Mutating a nanobody against NIF3

A glutamine near the end of a helix stood out on the target, NGG1p interacting factor NIF3, because the starting nanobody met it through both its backbone and its side chain. Every structure and binding outcome described here came from prediction, and none was measured.

Target sequence: MYKLTFYVPETHLENVKNALFAKGAGKVGKYDCCAWQTLGTGQYRPLSGSQPHLGSEGQIETVKEYLVEMVCDDKYLKAVLEELLQVHPYETPAYAAWKIEHHGK

Starting nanobody: DVQLVESGGGLVQPGGSLRLSCAASGFTSSIHRMGWFRQAPGKEREFIGSINSDSGYTFYAVSEKGRFTISRDNSKNTLYLQMNSLRPEDTAVYYCAAAIKGYPGGYVYWGQGTLVTVSS

The two are predicted to dock like this:
Amino acid sequence: MYKLTFYVPETHLENVKNALFAKGAGKVGKYDCCAWQTLGTGQYRPLSGSQPHLGSEGQIETVKEYLVEMVCDDKYLKAVLEELLQVHPYETPAYAAWKIEHHGK
Amino acid sequence: DVQLVESGGGLVQPGGSLRLSCAASGFTSSIHRMGWFRQAPGKEREFIGSINSDSGYTFYAVSEKGRFTISRDNSKNTLYLQMNSLRPEDTAVYYCAAAIKGYPGGYVYWGQGTLVTVSS
Repeated sequence: MYKLTFYVPETHLENVKNALFAKGAGKVGKYDCCAWQTLGTGQYRPLSGSQPHLGSEGQIETVKEYLVEMVCDDKYLKAVLEELLQVHPYETPAYAAWKIEHHGK
Repeated sequence: DVQLVESGGGLVQPGGSLRLSCAASGFTSSIHRMGWFRQAPGKEREFIGSINSDSGYTFYAVSEKGRFTISRDNSKNTLYLQMNSLRPEDTAVYYCAAAIKGYPGGYVYWGQGTLVTVSS
């Protein structure tokens, strides 16, 4: 089983979650559409050699965005990550997936 | 460096249909994704749907429930929004937007908007 986290602006929050659920993310026992989310402030600083259309090289930029967390069974992970890249408003969204131990009895 | 111009807005009766167009010009090879948004008076801008430039993959907001279709004509660099079964709640200014390659953010170029009014 994998843990998946990603960052998404509010305009796409619900639609992206639903697209991933449709590919099999967020299934936990007899429940589906399982996710957790929090509103926060993301930040980055464009470095030398970047070509930012918005913001300035050397200045920290901030953005309001949601952190979303969900679990994903191994068999769905590839399709879920492919869908995330297709539907996310950013070309290279910030996300991570890592294998977790699930010790349920 | 990318210019977007929407057209096709107007007055339409409930239950009617309308097709919006968005002509893209300038450095259009930089476009990674195009999308449609709308903003009703006093409300936040709302995502309608998008199309990926390379794959043609379309993605729609759940709220549209199959009433709207996005398509494109690559030979004319034109994006379309076909809207069917229109309701008064669809009254808004409709915007075309473009996200560009190599930029870490989302949509950075926006058209001027075209007004759609659904009223009897």

Residues were numbered sequentially along each chain, not by an antibody scheme, which made that glutamine Gln86. The binder's CDR1 and CDR2 loops gathered around it, CDR3 lay against neighbouring target loops, and framework residues Phe37 and Phe47 rested on target His12. Each round made one mutation in the best binder so far, called the reference.

Round 1 evaluated Tyr57→Asn in CDR2, and the result was predicted to be a far looser binder than the reference. The tyrosine had hydrogen-bonded to target Glu83 and lain against Gln86. With asparagine, the binder could not be placed reliably. The shorter side chain probably lacked both the reach and the broad surface of the ring.

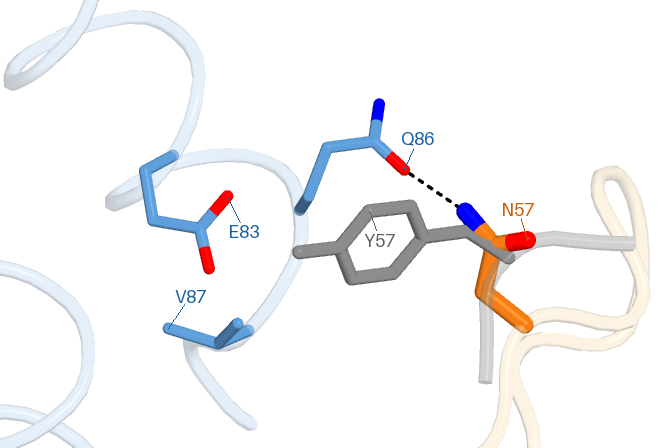
Tyr57→Asn beside target Glu83, Gln86 and Val87, with the old side chain in gray, the new one in orange and target residues in blue. The close-ups each come from a single predicted structure, whose polar contacts are dashed; some don't hold up in repeat predictions, and the text doesn't count them.

With Arg33→Glu in CDR1, in round 2, the modelled association deteriorated sharply. Arginine had hydrogen-bonded to the backbone of target Leu85, Gln86 and His88, whereas the variant had no dependable binding geometry. Carbonyl oxygens at the end of a helix suit a positive hydrogen-bond donor, and they would likely repel a carboxylate.

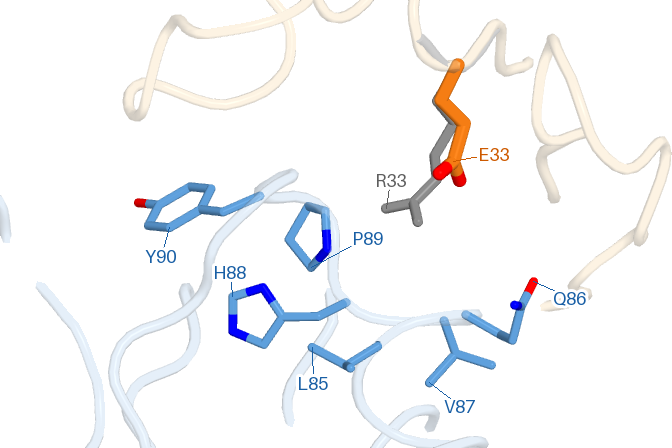
Arg33→Glu, laid onto the earlier design's pose, with target Leu85 through Tyr90.

The bottom line on Tyr103→His in CDR3, in round 3, was essentially unaffected predicted binding. Tyrosine had rested against target His53 and Leu54. Histidine kept the His53 contact and hydrogen-bonded to the Leu54 backbone, apparently an even trade. The reference kept its tyrosine.

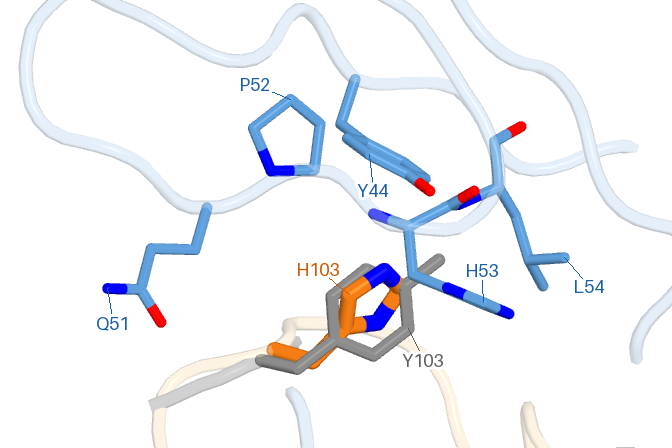
Tyr103→His with target Tyr44, His53 and Leu54.

In round 4, the CDR1 variant His32→Lys looked like a worse binder than the reference in the prediction. Histidine had sat against target Glu91. Lysine might seem a natural partner for that acid, but no trustworthy complex emerged, suggesting that the ring's shape mattered more than an added charge.

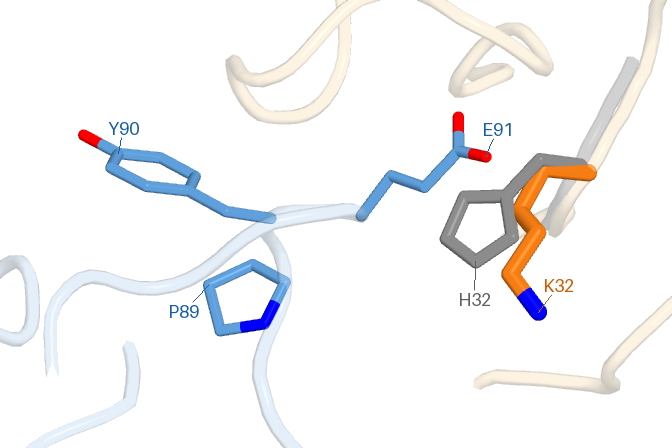
His32→Lys with target Pro89, Tyr90 and Glu91.

The binder with Tyr57→Glu, in round 5, was predicted to underperform the reference by a wide margin. Its placement was too uncertain to show anything replacing tyrosine's contacts with target Glu83 and Gln86. As with asparagine, losing the ring was a plausible cause, perhaps compounded by a negative charge beside Glu83.

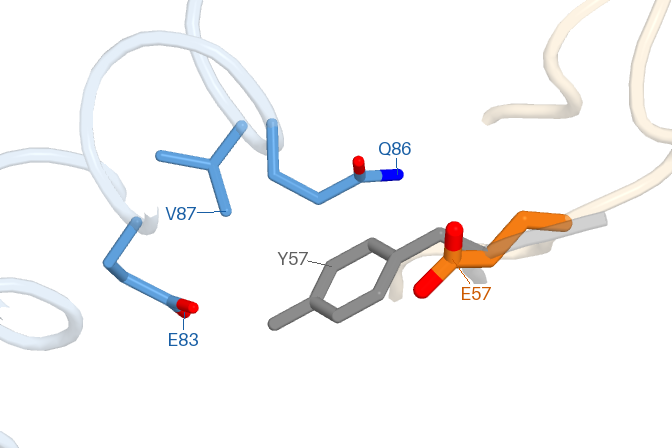
Tyr57→Glu with target Glu83, Gln86 and Val87.

Round 6 examined Arg33→Ala, which gave a binder computed to be much looser than the reference. A methyl group could not supply arginine's hydrogen bonds to the target backbone, and the complex was left poorly defined. Since alanine brought no negative charge, simply removing arginine appeared to be costly.

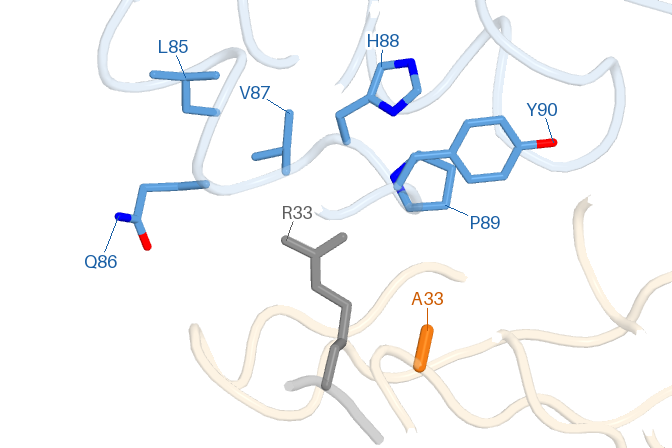
Arg33→Ala with target Leu85 through Tyr90.

With Arg33→Trp, in round 7, the predicted association deteriorated severely. No credible arrangement replaced the one in which arginine had bonded to target Leu85, Gln86 and His88. Tryptophan offered bulk and a ring NH, but a rigid, neutral donor was seemingly no substitute for a flexible, charged one.

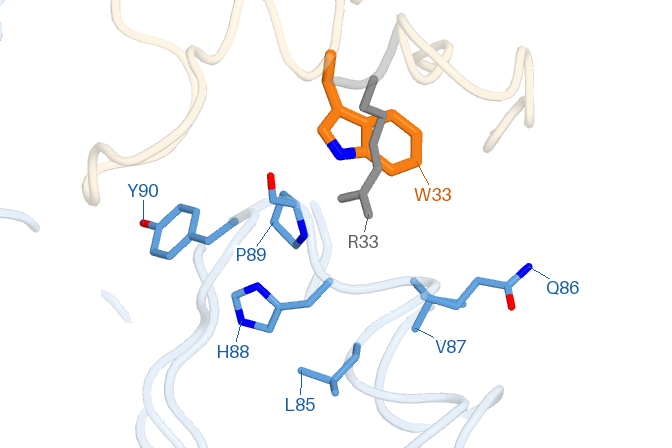
Arg33→Trp with target Leu85 through Tyr90.

The verdict on Tyr107→Arg in CDR3, in round 8, was poorer predicted binding. Tyrosine had nestled against target His12 and Pro89, while the variant could not be positioned with confidence. Those target rings probably favored a flat aromatic neighbour over a mobile, strongly hydrated charge.

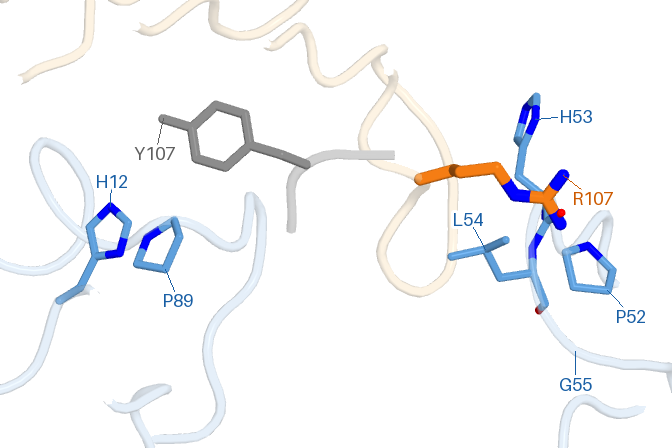
Tyr107→Arg, laid onto the earlier design's pose, with target His12, His53, Leu54 and Pro89.

In round 9, the CDR3 variant Gly105→Pro looked like a better binder than the reference in the model. Glycine had only grazed target Pro89 and Tyr90, and proline merely brushed Tyr90, so direct contact explained little. Nearby, binder Lys101 gained contact with target Glu91 and binder Pro104 with target Tyr90, while binder Tyr103 left target Leu54. By restricting the backbone, proline may have held the loop in a shape that presented its neighbours better. This variant became the reference.

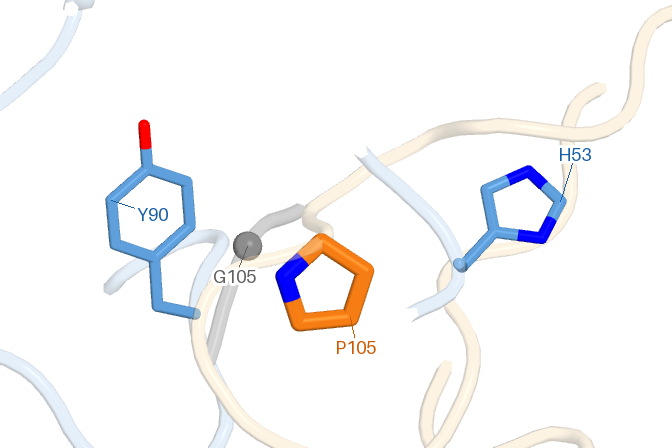
Gly105→Pro with target His53 and Tyr90.

The binder with Arg33→Lys, in round 10, was predicted to outbind the reference by a large margin. Lysine kept the hydrogen bonds to the backbone of target Gln86 and His88 but dropped the one to Leu85, and binder Tyr103 gained contact with target Ala94. Unlike glutamate, alanine and tryptophan, it preserved a positive donor on a long, flexible stem. Its compact ammonium group may have fitted among the carbonyls better than arginine's broad guanidinium, although the contacts alone did not explain so large a gain. Lys33 was carried forward with Pro105 as the new reference.

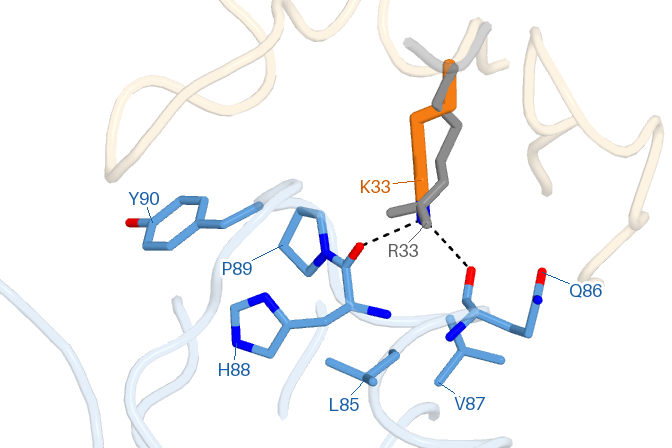
Arg33→Lys with target Leu85 through Tyr90.

Round 11 concerned Pro104→Tyr in CDR3, and the resulting binder was expected to be about as tight as the reference. Proline had lain against target Tyr44 and Tyr90. Tyrosine retained both and also reached target Val63, but the added surface may have been offset by lost loop rigidity. Pro104 stayed.

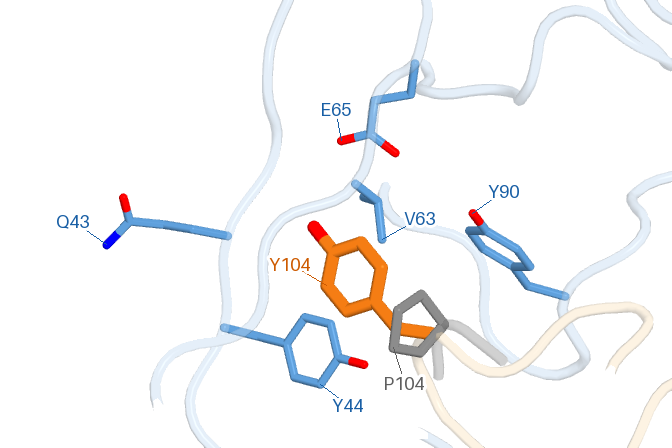
Pro104→Tyr with target Tyr44, Val63 and Tyr90.

With Lys33→Ser, in round 12, the computed association weakened greatly. Lysine had bonded to the backbone of target Gln86 and His88, and the serine variant found no convincing position. A short, neutral hydroxyl presumably offered neither the reach nor the charge that lysine and arginine shared.

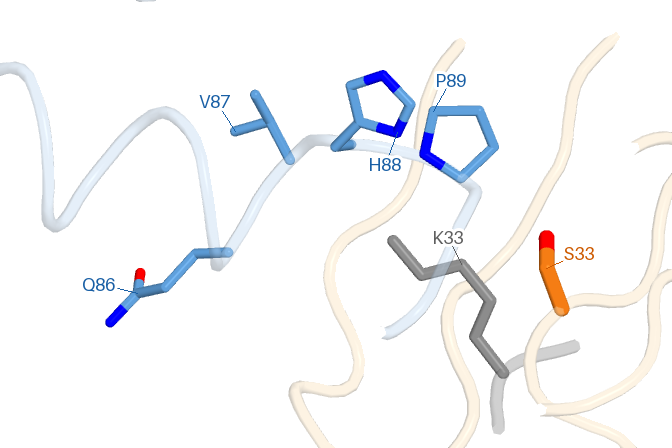
Lys33→Ser with target Gln86, Val87, His88 and Pro89.

The upshot of Asn52→Gln in CDR2, in round 13, was poorer modelled binding. Asparagine had hydrogen-bonded to both the backbone and the side chain of target Gln86, whereas glutamine only skimmed Leu85 and Gln86. Elsewhere, binder Tyr57 gained contact with target Val87 and binder Pro105 with target Tyr90, but binder Tyr103 lost target Ala94 and binder Pro104 lost target Tyr44 and Tyr90. An extra methylene probably moved the same amide out of register.

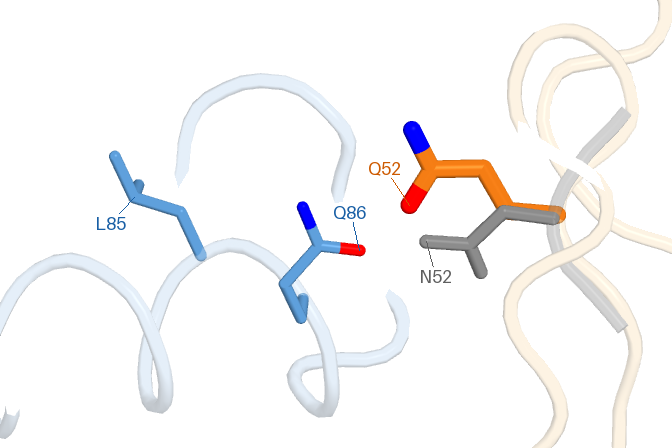
Asn52→Gln with target Leu85 and Gln86.

In round 14, the CDR2 variant Phe59→Leu looked, by prediction, like a far worse binder than the reference. Phenylalanine had spanned the helical target residues Asn15, Ala19 and Val87, of which leucine kept only Val87. New contacts from binder Lys33 to target Pro89 and from binder Tyr57 to target Val87 did not compensate. The patch seemed to need the breadth of the ring as well as its hydrophobicity.

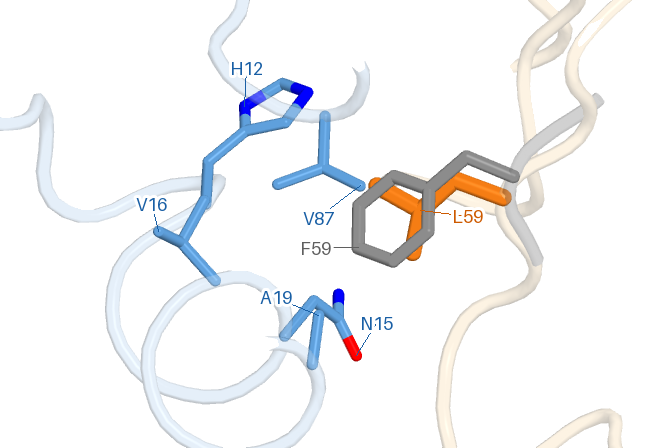
Phe59→Leu with target Asn15, Ala19 and Val87.

The binder with Tyr57→Met, in round 15, was computed to underperform the reference. Methionine still lay against target Gln86 but lost the hydrogen bond to Glu83, and binder Tyr103 slipped off target Ala94. Taken with asparagine and glutamate, which had been tried in an earlier reference, this suggested that the position benefited from both a packing surface and a far-reaching hydroxyl.

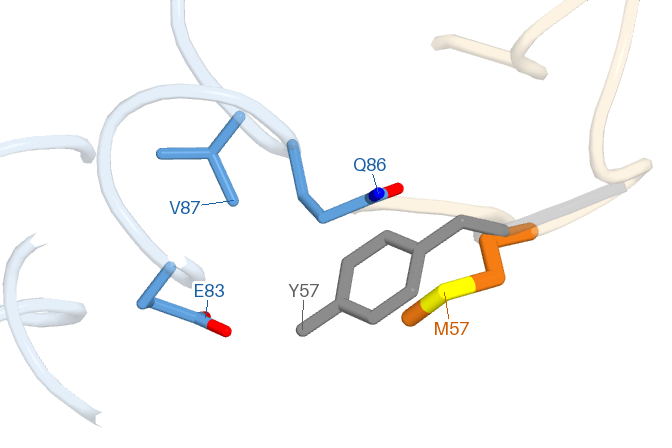
Tyr57→Met with target Glu83, Gln86 and Val87.

Round 16 evaluated Val108→Met in CDR3, and the result was predicted to bind about as tightly as the reference. Methionine touched target His53 and Leu54 as valine had, while binder Tyr103 lost target Ala94 and binder Pro104 lost target Tyr44. The longer side chain apparently added nothing useful, and valine was retained.

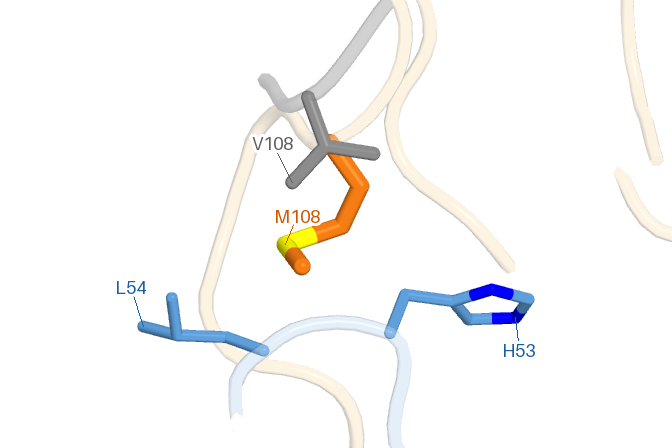
Val108→Met with target His53 and Leu54.

With Val108→Ser, in round 17, the modelled association seemed to hold. Serine gave up valine's packing against target His53 and Leu54 without forming any lasting contact of its own, and binder Tyr103 again lost target Ala94. Since both a larger and a smaller side chain were tolerated, packing at this position probably contributed little. The reference was unchanged.

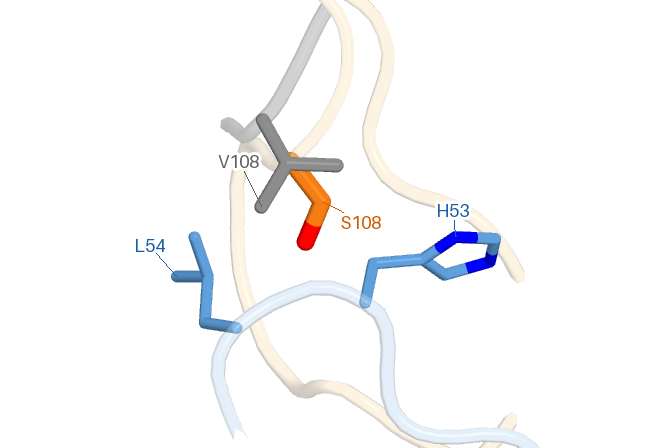
Val108→Ser with target His53 and Leu54.

The best design overall carried Gly105→Pro and Arg33→Lys. It was predicted to bind far better than the starting nanobody, although confidence in its modelled interface was only moderate.

Final nanobody: DVQLVESGGGLVQPGGSLRLSCAASGFTSSIHKMGWFRQAPGKEREFIGSINSDSGYTFYAVSEKGRFTISRDNSKNTLYLQMNSLRPEDTAVYYCAAAIKGYPPGYVYWGQGTLVTVSS

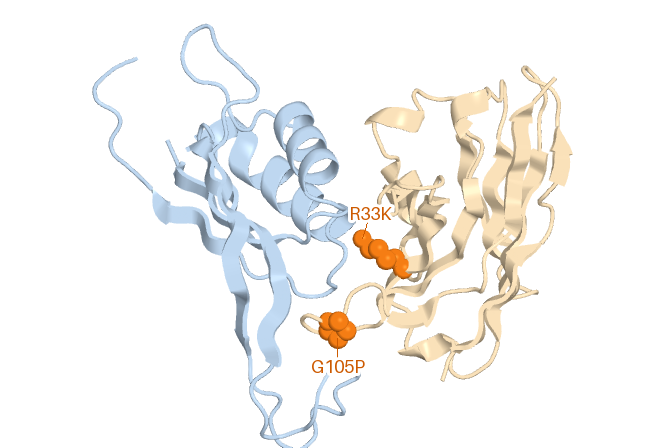
The whole final complex, with the target in pale blue, the binder in pale orange and the mutated side chains, Lys33 and Pro105, as orange spheres.

Above all, the predictions favored a binder that engaged the helix end around target Gln86. At binder position 33, that meant a long, positive donor for the target backbone, with lysine well ahead of arginine. In CDR2 they favored the short amide of Asn52 for target Gln86, the ring and hydroxyl of Tyr57 for target Gln86 and Glu83, and the broad ring of Phe59 across target Asn15, Ala19 and Val87. Along the target's loops, they preferred binder His32 against target Glu91 and binder Tyr107 against target His12 and Pro89, with proline at binder position 105, probably to shape CDR3.

Binder positions 103, 104 and 108 tolerated the substitutions tried, without benefit. The changes the predictions disfavored were acidic or neutral residues at 33, a longer amide at 52, non-aromatic replacements at 57 and 59, and long positive side chains in place of the rings at 32 and 107.